# Side-chain swaps in a minibinder for an SDR family protein

The target is dehydrogenase/reductase SDR family protein member 4 from Actinomycetes, possibly a single domain of it. The site spans several helices, a strand and nearby loops, and the binder is a 65-residue miniprotein.

Target sequence: MHVNGPFILTAALAPLMAQRGGGAIVNVGSISADLAASGVAIFQASKAALDMLTKSWTAEYGPRGVRVNTVNPGFVITPANEAFRDGYGPFVETVPARRGAEPEEVAEVIRFLISPAASYIQGAAIAVDGGRTAVLPM

Starting binder: SMAIIDAIKKGLEEVYKENPDLAQKIVIVPELDPSVDKTYYLTLDKKKGVQVKKVGELDEFLANL

This is the structural model for those sequences.
Amino acid sequence: MHVNGPFILTAALAPLMAQRGGGAIVNVGSISADLAASGVAIFQASKAALDMLTKSWTAEYGPRGVRVNTVNPGFVITPANEAFRDGYGPFVETVPARRGAEPEEVAEVIRFLISPAASYIQGAAIAVDGGRTAVLPM
Amino acid sequence: SMAIIDAIKKGLEEVYKENPDLAQKIVIVPELDPSVDKTYYLTLDKKKGVQVKKVGELDEFLANL
Repeated sequence: MHVNGPFILTAALAPLMAQRGGGAIVNVGSISADLAASGVAIFQASKAALDMLTKSWTAEYGPRGVRVNTVNPGFVITPANEAFRDGYGPFVETVPARRGAEPEEVAEVIRFLISPAASYIQGAAIAVDGGRTAVLPM
Repeated sequence: SMAIIDAIKKGLEEVYKENPDLAQKIVIVPELDPSVDKTYYLTLDKKKGVQVKKVGELDEFLANL
């Protein structure tokens, strides 16, 4: 089972960052935290757990100056999947934005969350999915 | 994928340039591929800038924290 690196790593890092005067942690999750597909139950459960753990870590470490948030991407266009562009239709036709995200669109949200501009954002699980999880599929 | 990590690294480098005093307090923990049992994390190092590390390098990470 390919597991919970974010859980282990955040649990180790947050106390140390708190001892050093605080900081910011962003975990990359998935919209699979909120949407289910057949055959990937453990993956989906681990992503839902990450959302709840983000809140739990906020309760534990937020008072000590460590902000913990999760970004949940939807379909992201990468070099690995670009070769299959003609097969994207089913993946994007239910997305209000009608496209996948560029990697930079996800990265910009993470950049904002670690910056001082996001100083009052903690415990959030932020979908970066073109509206996919906000609406009914059809 | 490495494309998302590369984009995050660039964004983190911009945060560091604009806010050098934050460099030692910010940690990003991406999990990229559900089929691969690897987790990467990005750290800000005052001397080396933004570093991409694997979880298996935890002892080194803790030494640099």

Every structure and binding verdict here is computed, with nothing measured. All swaps are in the binder, and each trial is compared with the parent, the best design so far.

## Trial 1

Q: Binder E18, in the first helix, forms a salt bridge with target R111, while binder I28, in the first strand, grazes target V26. What do E18Q and I28L do to binding?

A: They weaken predicted binding, and no reliable pose emerges. Losing the charge pair or reshaping the strand side chain could each be responsible.

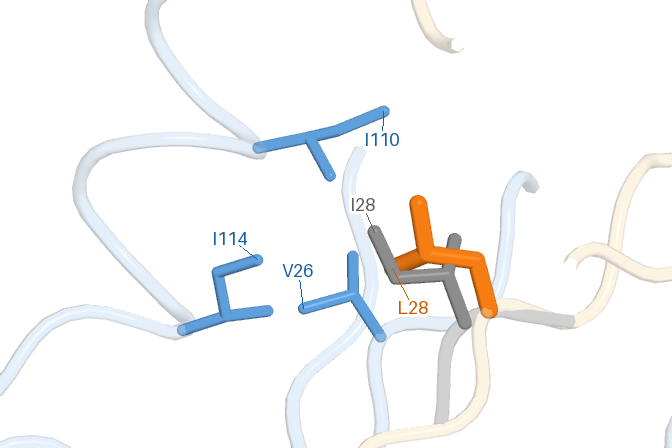
I28L near target V26, I110 and I114, with the old side chain gray, the new one orange and target residues blue. In every panel, a dashed line is a polar contact in that particular model; only those that persist from model to model count as bonds in the text.

## Trial 2

Q: Binder I4, in the first helix, rests against target V76, and binder Y41, in the second strand, against target L9. True or false: I4S with Y41A makes a weaker binder.

A: True, it is predicted to become weaker. The model cannot place it with confidence. Both swaps remove nonpolar bulk from hydrophobic contacts, a plausible cost that cannot be assigned to either alone.

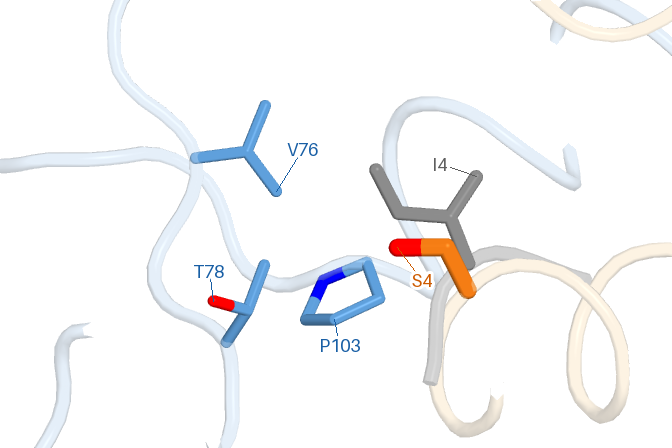
I4S beside target V76, T78 and P103.

## Trial 3

Q: Binder loop residue L22 lies against target P116, and binder strand residue I26 just reaches target A24. Tell me what L22F with I26R does to affinity.

A: The pair lowers predicted affinity and leaves the pose uncertain. A rigid ring may fit the loop poorly, or arginine may bring charge into nonpolar surroundings.

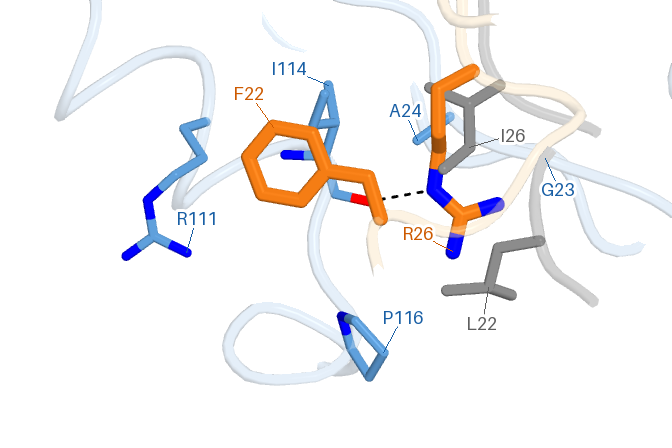
L22F and I26R with target G23, A24, R111, I114 and P116.

## Trial 4

Q: Binder I26 has only that faint contact with target A24. What consequence does I26M have for binding?

A: Hardly any is predicted, so the parent stays. M26 meets target L13 and M17 and forms backbone hydrogen bonds with target A24 and V26. Flexible, nonpolar methionine seems acceptable here, though the added contacts bring no clear benefit.

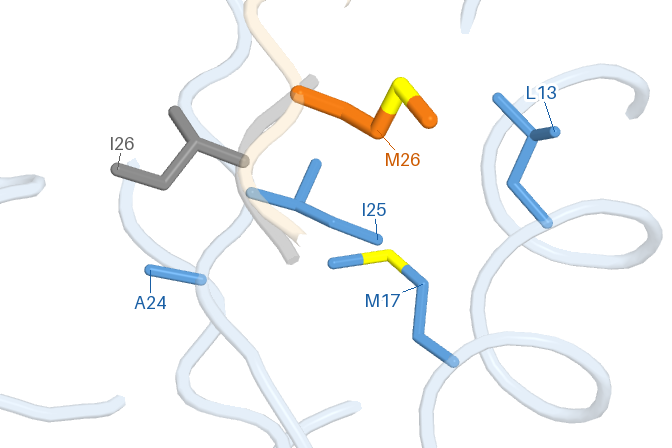
I26M near target L13, M17, A24 and I25, with the old binder laid onto the new pose.

## Trial 5

Q: In the binder's first strand, V27 brushes target V26 and binder V29 brushes target V28. In your opinion, do V27I and V29R push affinity up or down?

A: Down, by prediction, with no dependable pose. Valine suits strands, and a long, charged arginine might disturb this one, but the larger isoleucine could also contribute.

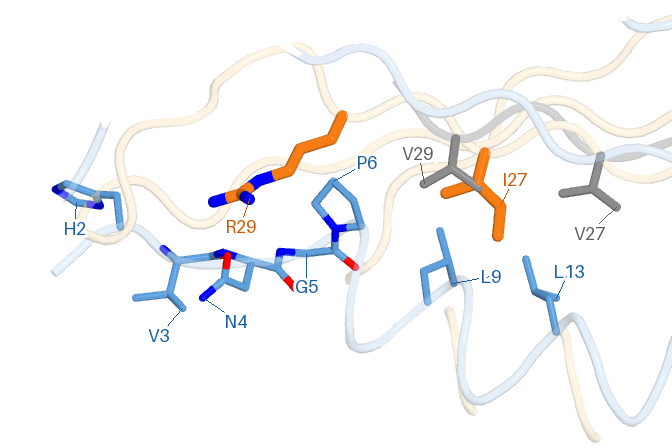
V27I and V29R laid onto the earlier design's pose, near target H2, P6, L9 and L13.

## Trial 6

Q: Binder N19, in a loop, makes marginal contact with target P116. Predict the effect of N19M on complex formation.

A: Complex formation is predicted to be about the same. M19 settles against target P116, but this contact may be too peripheral to matter. The starting design remains the parent.

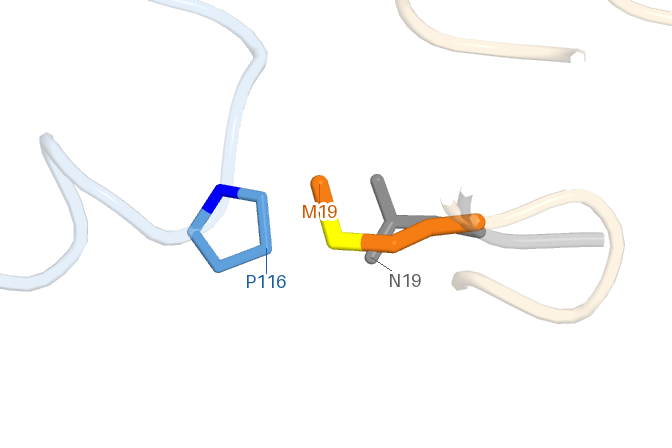
N19M beside target P116.

## Trial 7

Q: Binder G11, in the first helix, scarcely reaches target R111. What does G11V do to binding?

A: It greatly strengthens predicted binding, and this variant becomes the parent. V11 nestles against target A107 and R111, probably filling space that glycine leaves empty. Replacing glycine may also steady the helix. The gain comes even though binder L12, V15 and L22 lose their packing with target I114, R111 and P116, respectively.

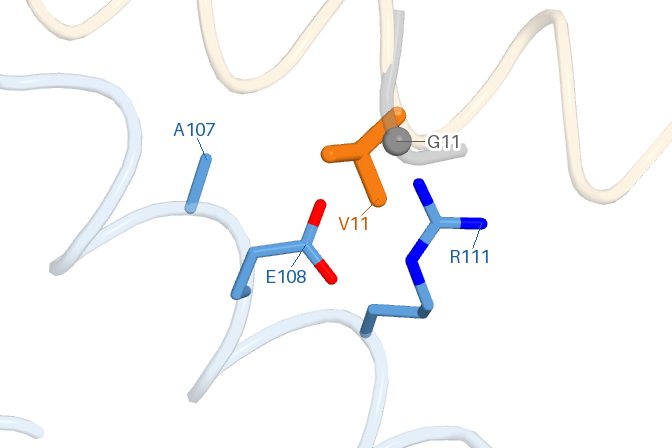
G11V with target A107, E108 and R111.

## Trial 8

Q: Binder loop residue Q24 contacts target M17 and shares a backbone hydrogen bond with target A24. True or false: Q24G makes a weaker binder.

A: False; predicted binding barely moves, and the swap is not kept. G24 has no lasting contact, and the pose shifts. Binder K25 takes over the bond to target A24, while binder I26 and V27 reach target I114 and L13, respectively. These gains may offset lost contacts, including binder I8 with target A107.

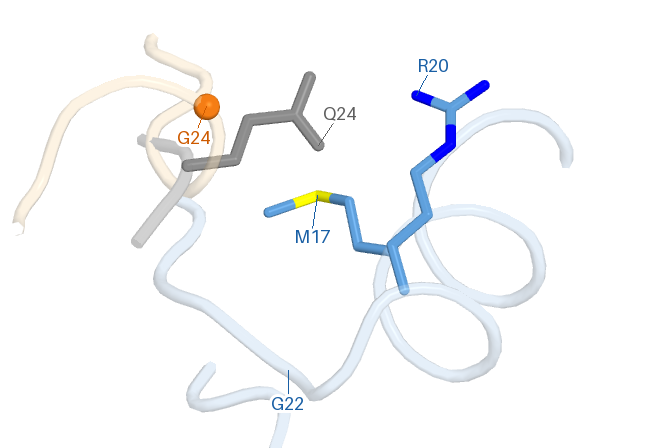
Q24G near target M17, R20 and G22.

## Trial 9

Q: Binder I8, in the first helix, sits against target A107 and I110. Tell me what I8T does to affinity.

A: It lowers computed affinity. T8 keeps target I110 but loses target A107. Threonine is smaller and carries a hydroxyl, which probably suits this nonpolar patch poorly.

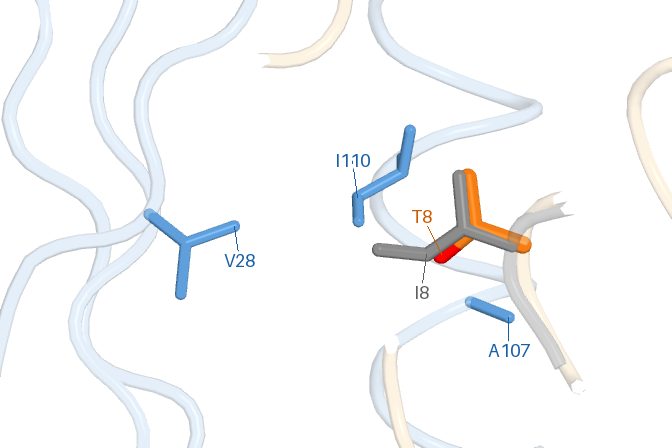
I8T among target V28, A107 and I110.

## Trial 10

Q: Binder loop residue A23 skims target G22 and G23. What consequence does A23K have for binding?

A: Essentially none in the model, and the parent stays. K23 leans on target G22, but glycine offers little surface to bury and no charge to pair with, which may explain the indifference.

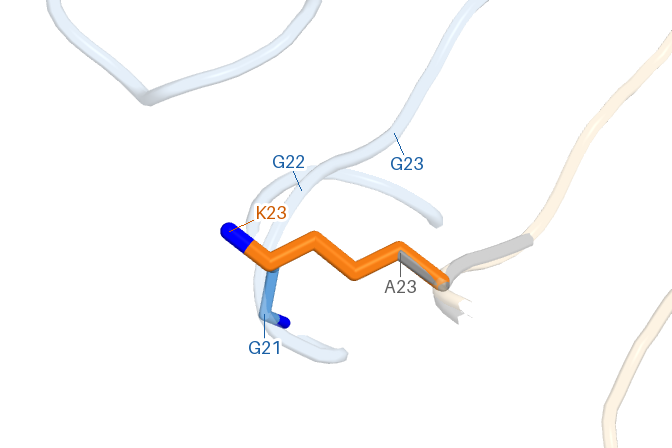
A23K alongside target G21, G22 and G23.

## Trial 11

Q: Binder L12, in the first helix, now only grazes target I114. Would you expect L12V to push affinity up or down?

A: Sharply down, by prediction. V12 still grazes target I114, but the pose shifts. Binder Q24 loses its contacts with target M17 and A24, while binder V15 and I26 gain target I114. The local contact does not explain so large a loss; leucine may support the binder's own fold.

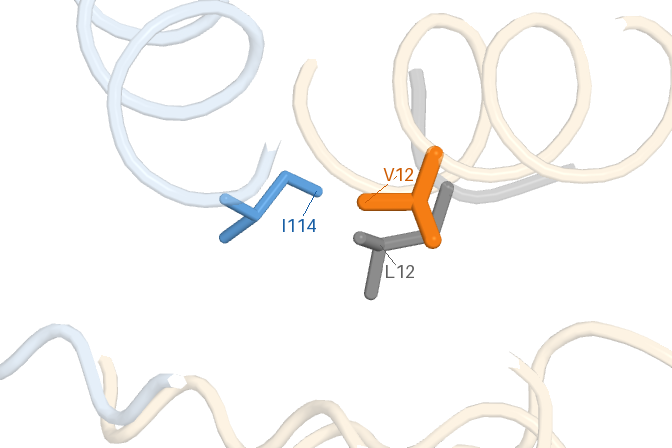
L12V beside target I114.

## Trial 12

Q: In this parent, binder I26 contacts target L13 and M17 and pairs its backbone with target A24 and V26. Binder L58, in the second helix, touches target I8. Predict the effect of I26V with L58I on complex formation.

A: It is predicted to be largely unaffected, and neither swap is kept. Binder V26 preserves the packing and hydrogen bonds, while I58 contacts target L9 instead. Both swaps retain nonpolar character, which probably suffices.

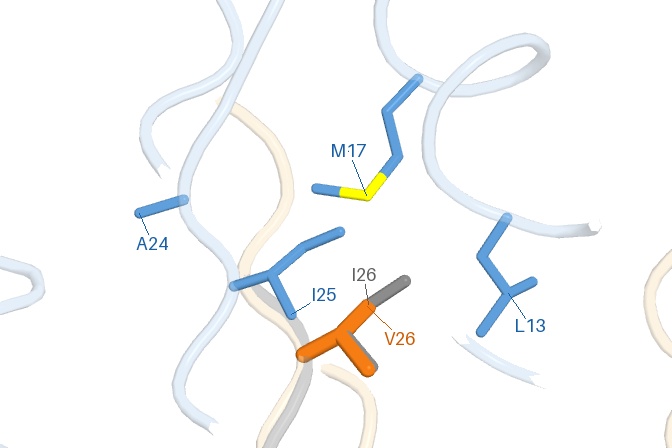
I26V with target L13, M17, A24 and I25.

## Trial 13

Q: Binder L12 lies just within reach of target I114. What does L12I, which keeps the side chain's size, do to binding?

A: It greatly weakens predicted binding. I12 has no persistent target contact, and the pose shifts, again parting binder Q24 from target M17 and A24. Isoleucine and valine both branch next to the backbone and favor helices less than leucine, so shape probably matters more than size here.

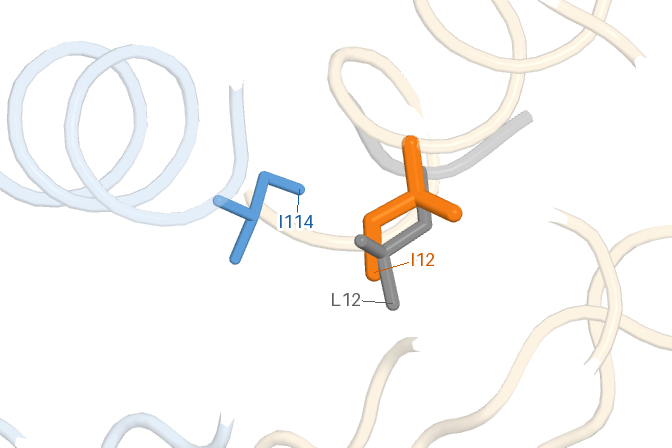
L12I beside target I114.

## Trial 14

Q: Binder E14, in the first helix, forms a salt bridge with target R111 near the like-charged target E108. Binder Y41 covers target L9 and L13. True or false: E14G with Y41R makes a weaker binder.

A: True, it is predicted to be much weaker. G14 makes no stable contact, R41 only brushes target L13, and binder I28 loses target P6 and N27. Glycine removes the salt bridge and may loosen the helix, while arginine puts charge beside leucines. Either could dominate.

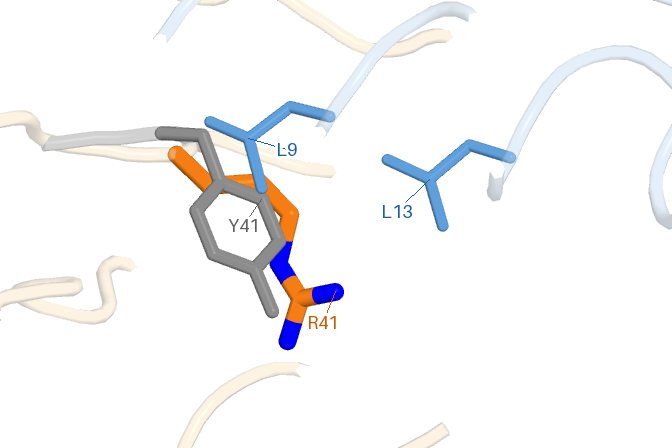
Y41R near target L9 and L13.

## Trial 15

Q: Binder I4 meets target V76, and binder Y41 meets target L9 and L13. Tell me what I4M with Y41F does to affinity.

A: The pair raises predicted affinity, and both swaps join the parent. M4 reaches target V106 as well as V76, and F41 keeps both leucine contacts. Binder P34 gains target F43 and binder L58 gains target L9, although binder A3 loses target P103. Methionine's reach or the removal of tyrosine's hydroxyl could help, but neither is tested alone.

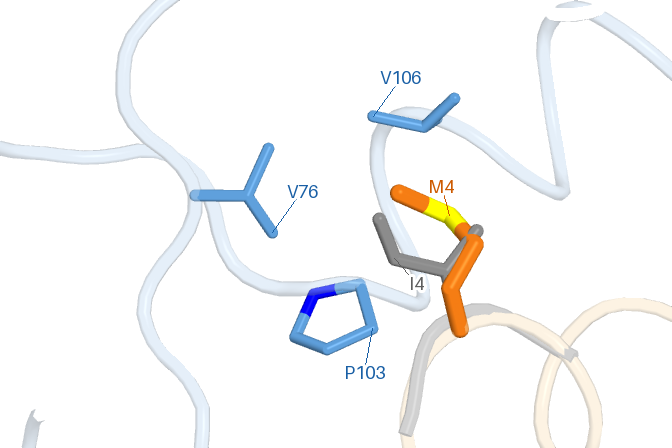
I4M among target V76, P103 and V106.

## Trial 16

Q: Binder I28 now contacts target P6, L9 and N27, with backbone hydrogen bonds to target V26 and V28. What consequence does I28L alone have for binding?

A: Modelled binding becomes weaker. L28 meets target V26 and I110 instead, the backbone bonds disappear, and binder P30 loses target P6. Branching next to the backbone favors strands, so isoleucine probably supports this pairing better.

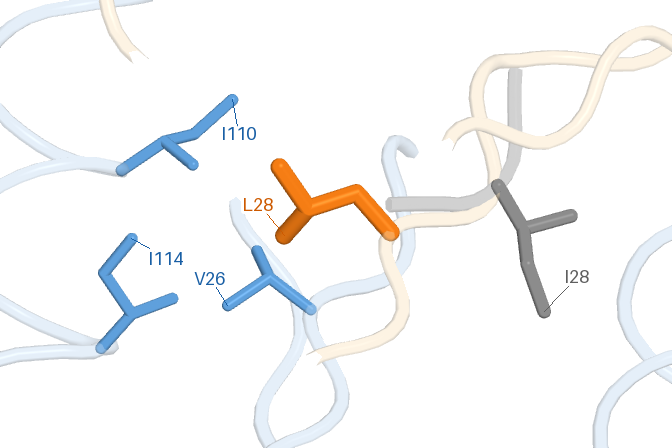
I28L near target V26, I110 and I114, with the old binder laid onto the new pose.

## Trial 17

Q: Binder L62, in the second helix, lightly touches target L13 and L16. In your view, does L62V push affinity up or down?

A: Neither, the prediction suggests, so the parent stays. V62 rests against target L16. This position may lie far enough toward the rim to accept either nonpolar side chain.

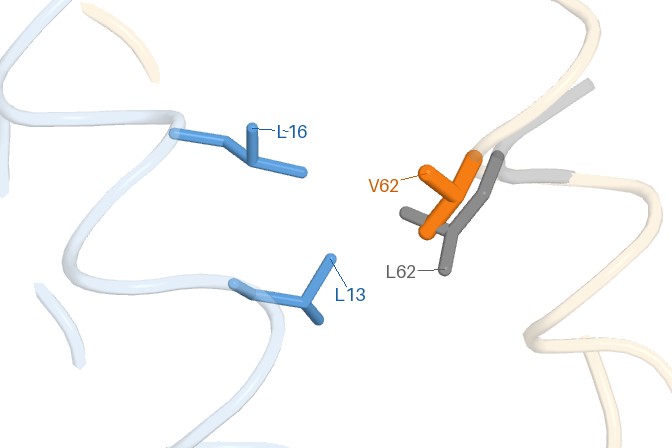
L62V beside target L13 and L16.

## Trial 18

Q: Binder loop residue K25 lies against target I114 and hydrogen-bonds to its backbone. Binder I26 contacts target L13 and M17 and pairs with target A24 and V26. Predict the effect of K25I with I26V on complex formation.

A: Little change is predicted, and neither swap is kept. Binder V26 preserves the contacts, while binder I25 keeps the packing but loses the hydrogen bond. New bonds from binder Q24 to the backbone of target M17, R20 and G22 may compensate.

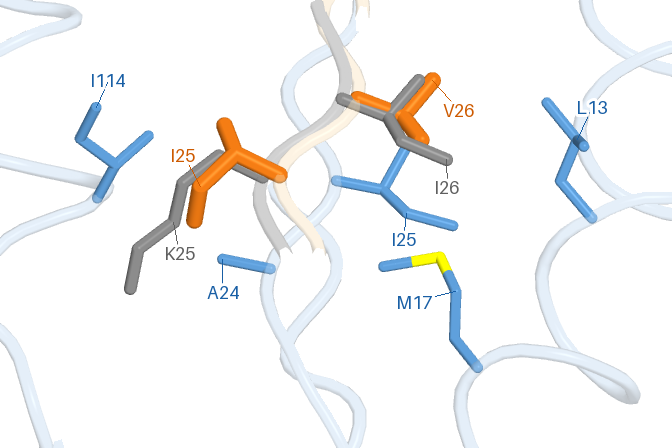
K25I and I26V with target L13, M17, A24, I25 and I114.

## Trial 19

Q: Binder Q24 still contacts target M17 and shares a backbone hydrogen bond with target A24. What does Q24G do to binding in the present parent?

A: It strengthens predicted binding and is carried forward. G24 only skims target M17 and R20, but the pose shifts. Binder M4 gains target P103, binder V15 gains target I114, and binder K25 moves from target I114 to R20, while binder I26 leaves target L13. Glycine's flexibility may let the binder settle better. The same swap is neutral in trial 8, so its benefit appears to depend on M4, F41 or both.

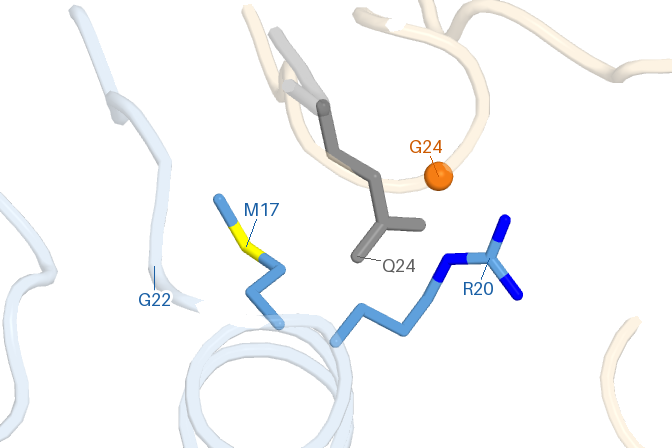
Q24G near target M17, R20 and G22.

## What this target wants from a binder

The best design overall carries I4M, G11V, Q24G and Y41F. It is predicted to bind far better than the start, with a confidently modelled interface.

Final binder: SMAMIDAIKKVLEEVYKENPDLAGKIVIVPELDPSVDKTYFLTLDKKKGVQVKKVGELDEFLANL

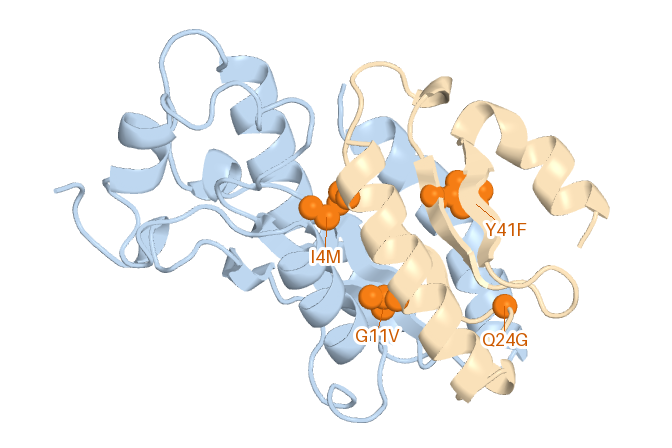
The whole final complex, with the target pale blue, the binder pale orange and side chains that differ from the start as orange spheres.

The predictions favor a nonpolar face on the binder's first helix: M4 against target V76, P103 and V106, binder I8 against target I110, and binder V11 against target A107 and R111. Valine in place of glycine at position 11 gives the clearest single gain. Binder E14 adds a salt bridge to target R111, though its separate value is untested.

They also favor backbone pairing of binder V27 and V29 with the target strand from A24 to V28, with isoleucine at binder position 28 and a nonpolar ring at binder position 41 over target L9 and L13. Glycine at binder position 24 helps once M4 and F41 are present. Binder positions 19, 23 and 62 tolerate the swaps tried, and position 26 accepts methionine or valine.

The predictions argue against threonine at binder position 8, valine or isoleucine at 12, and leucine at 28. Serine at 4, alanine at 41 and arginine at 26, 29 or 41 also look unfavorable, although that evidence comes only from paired swaps.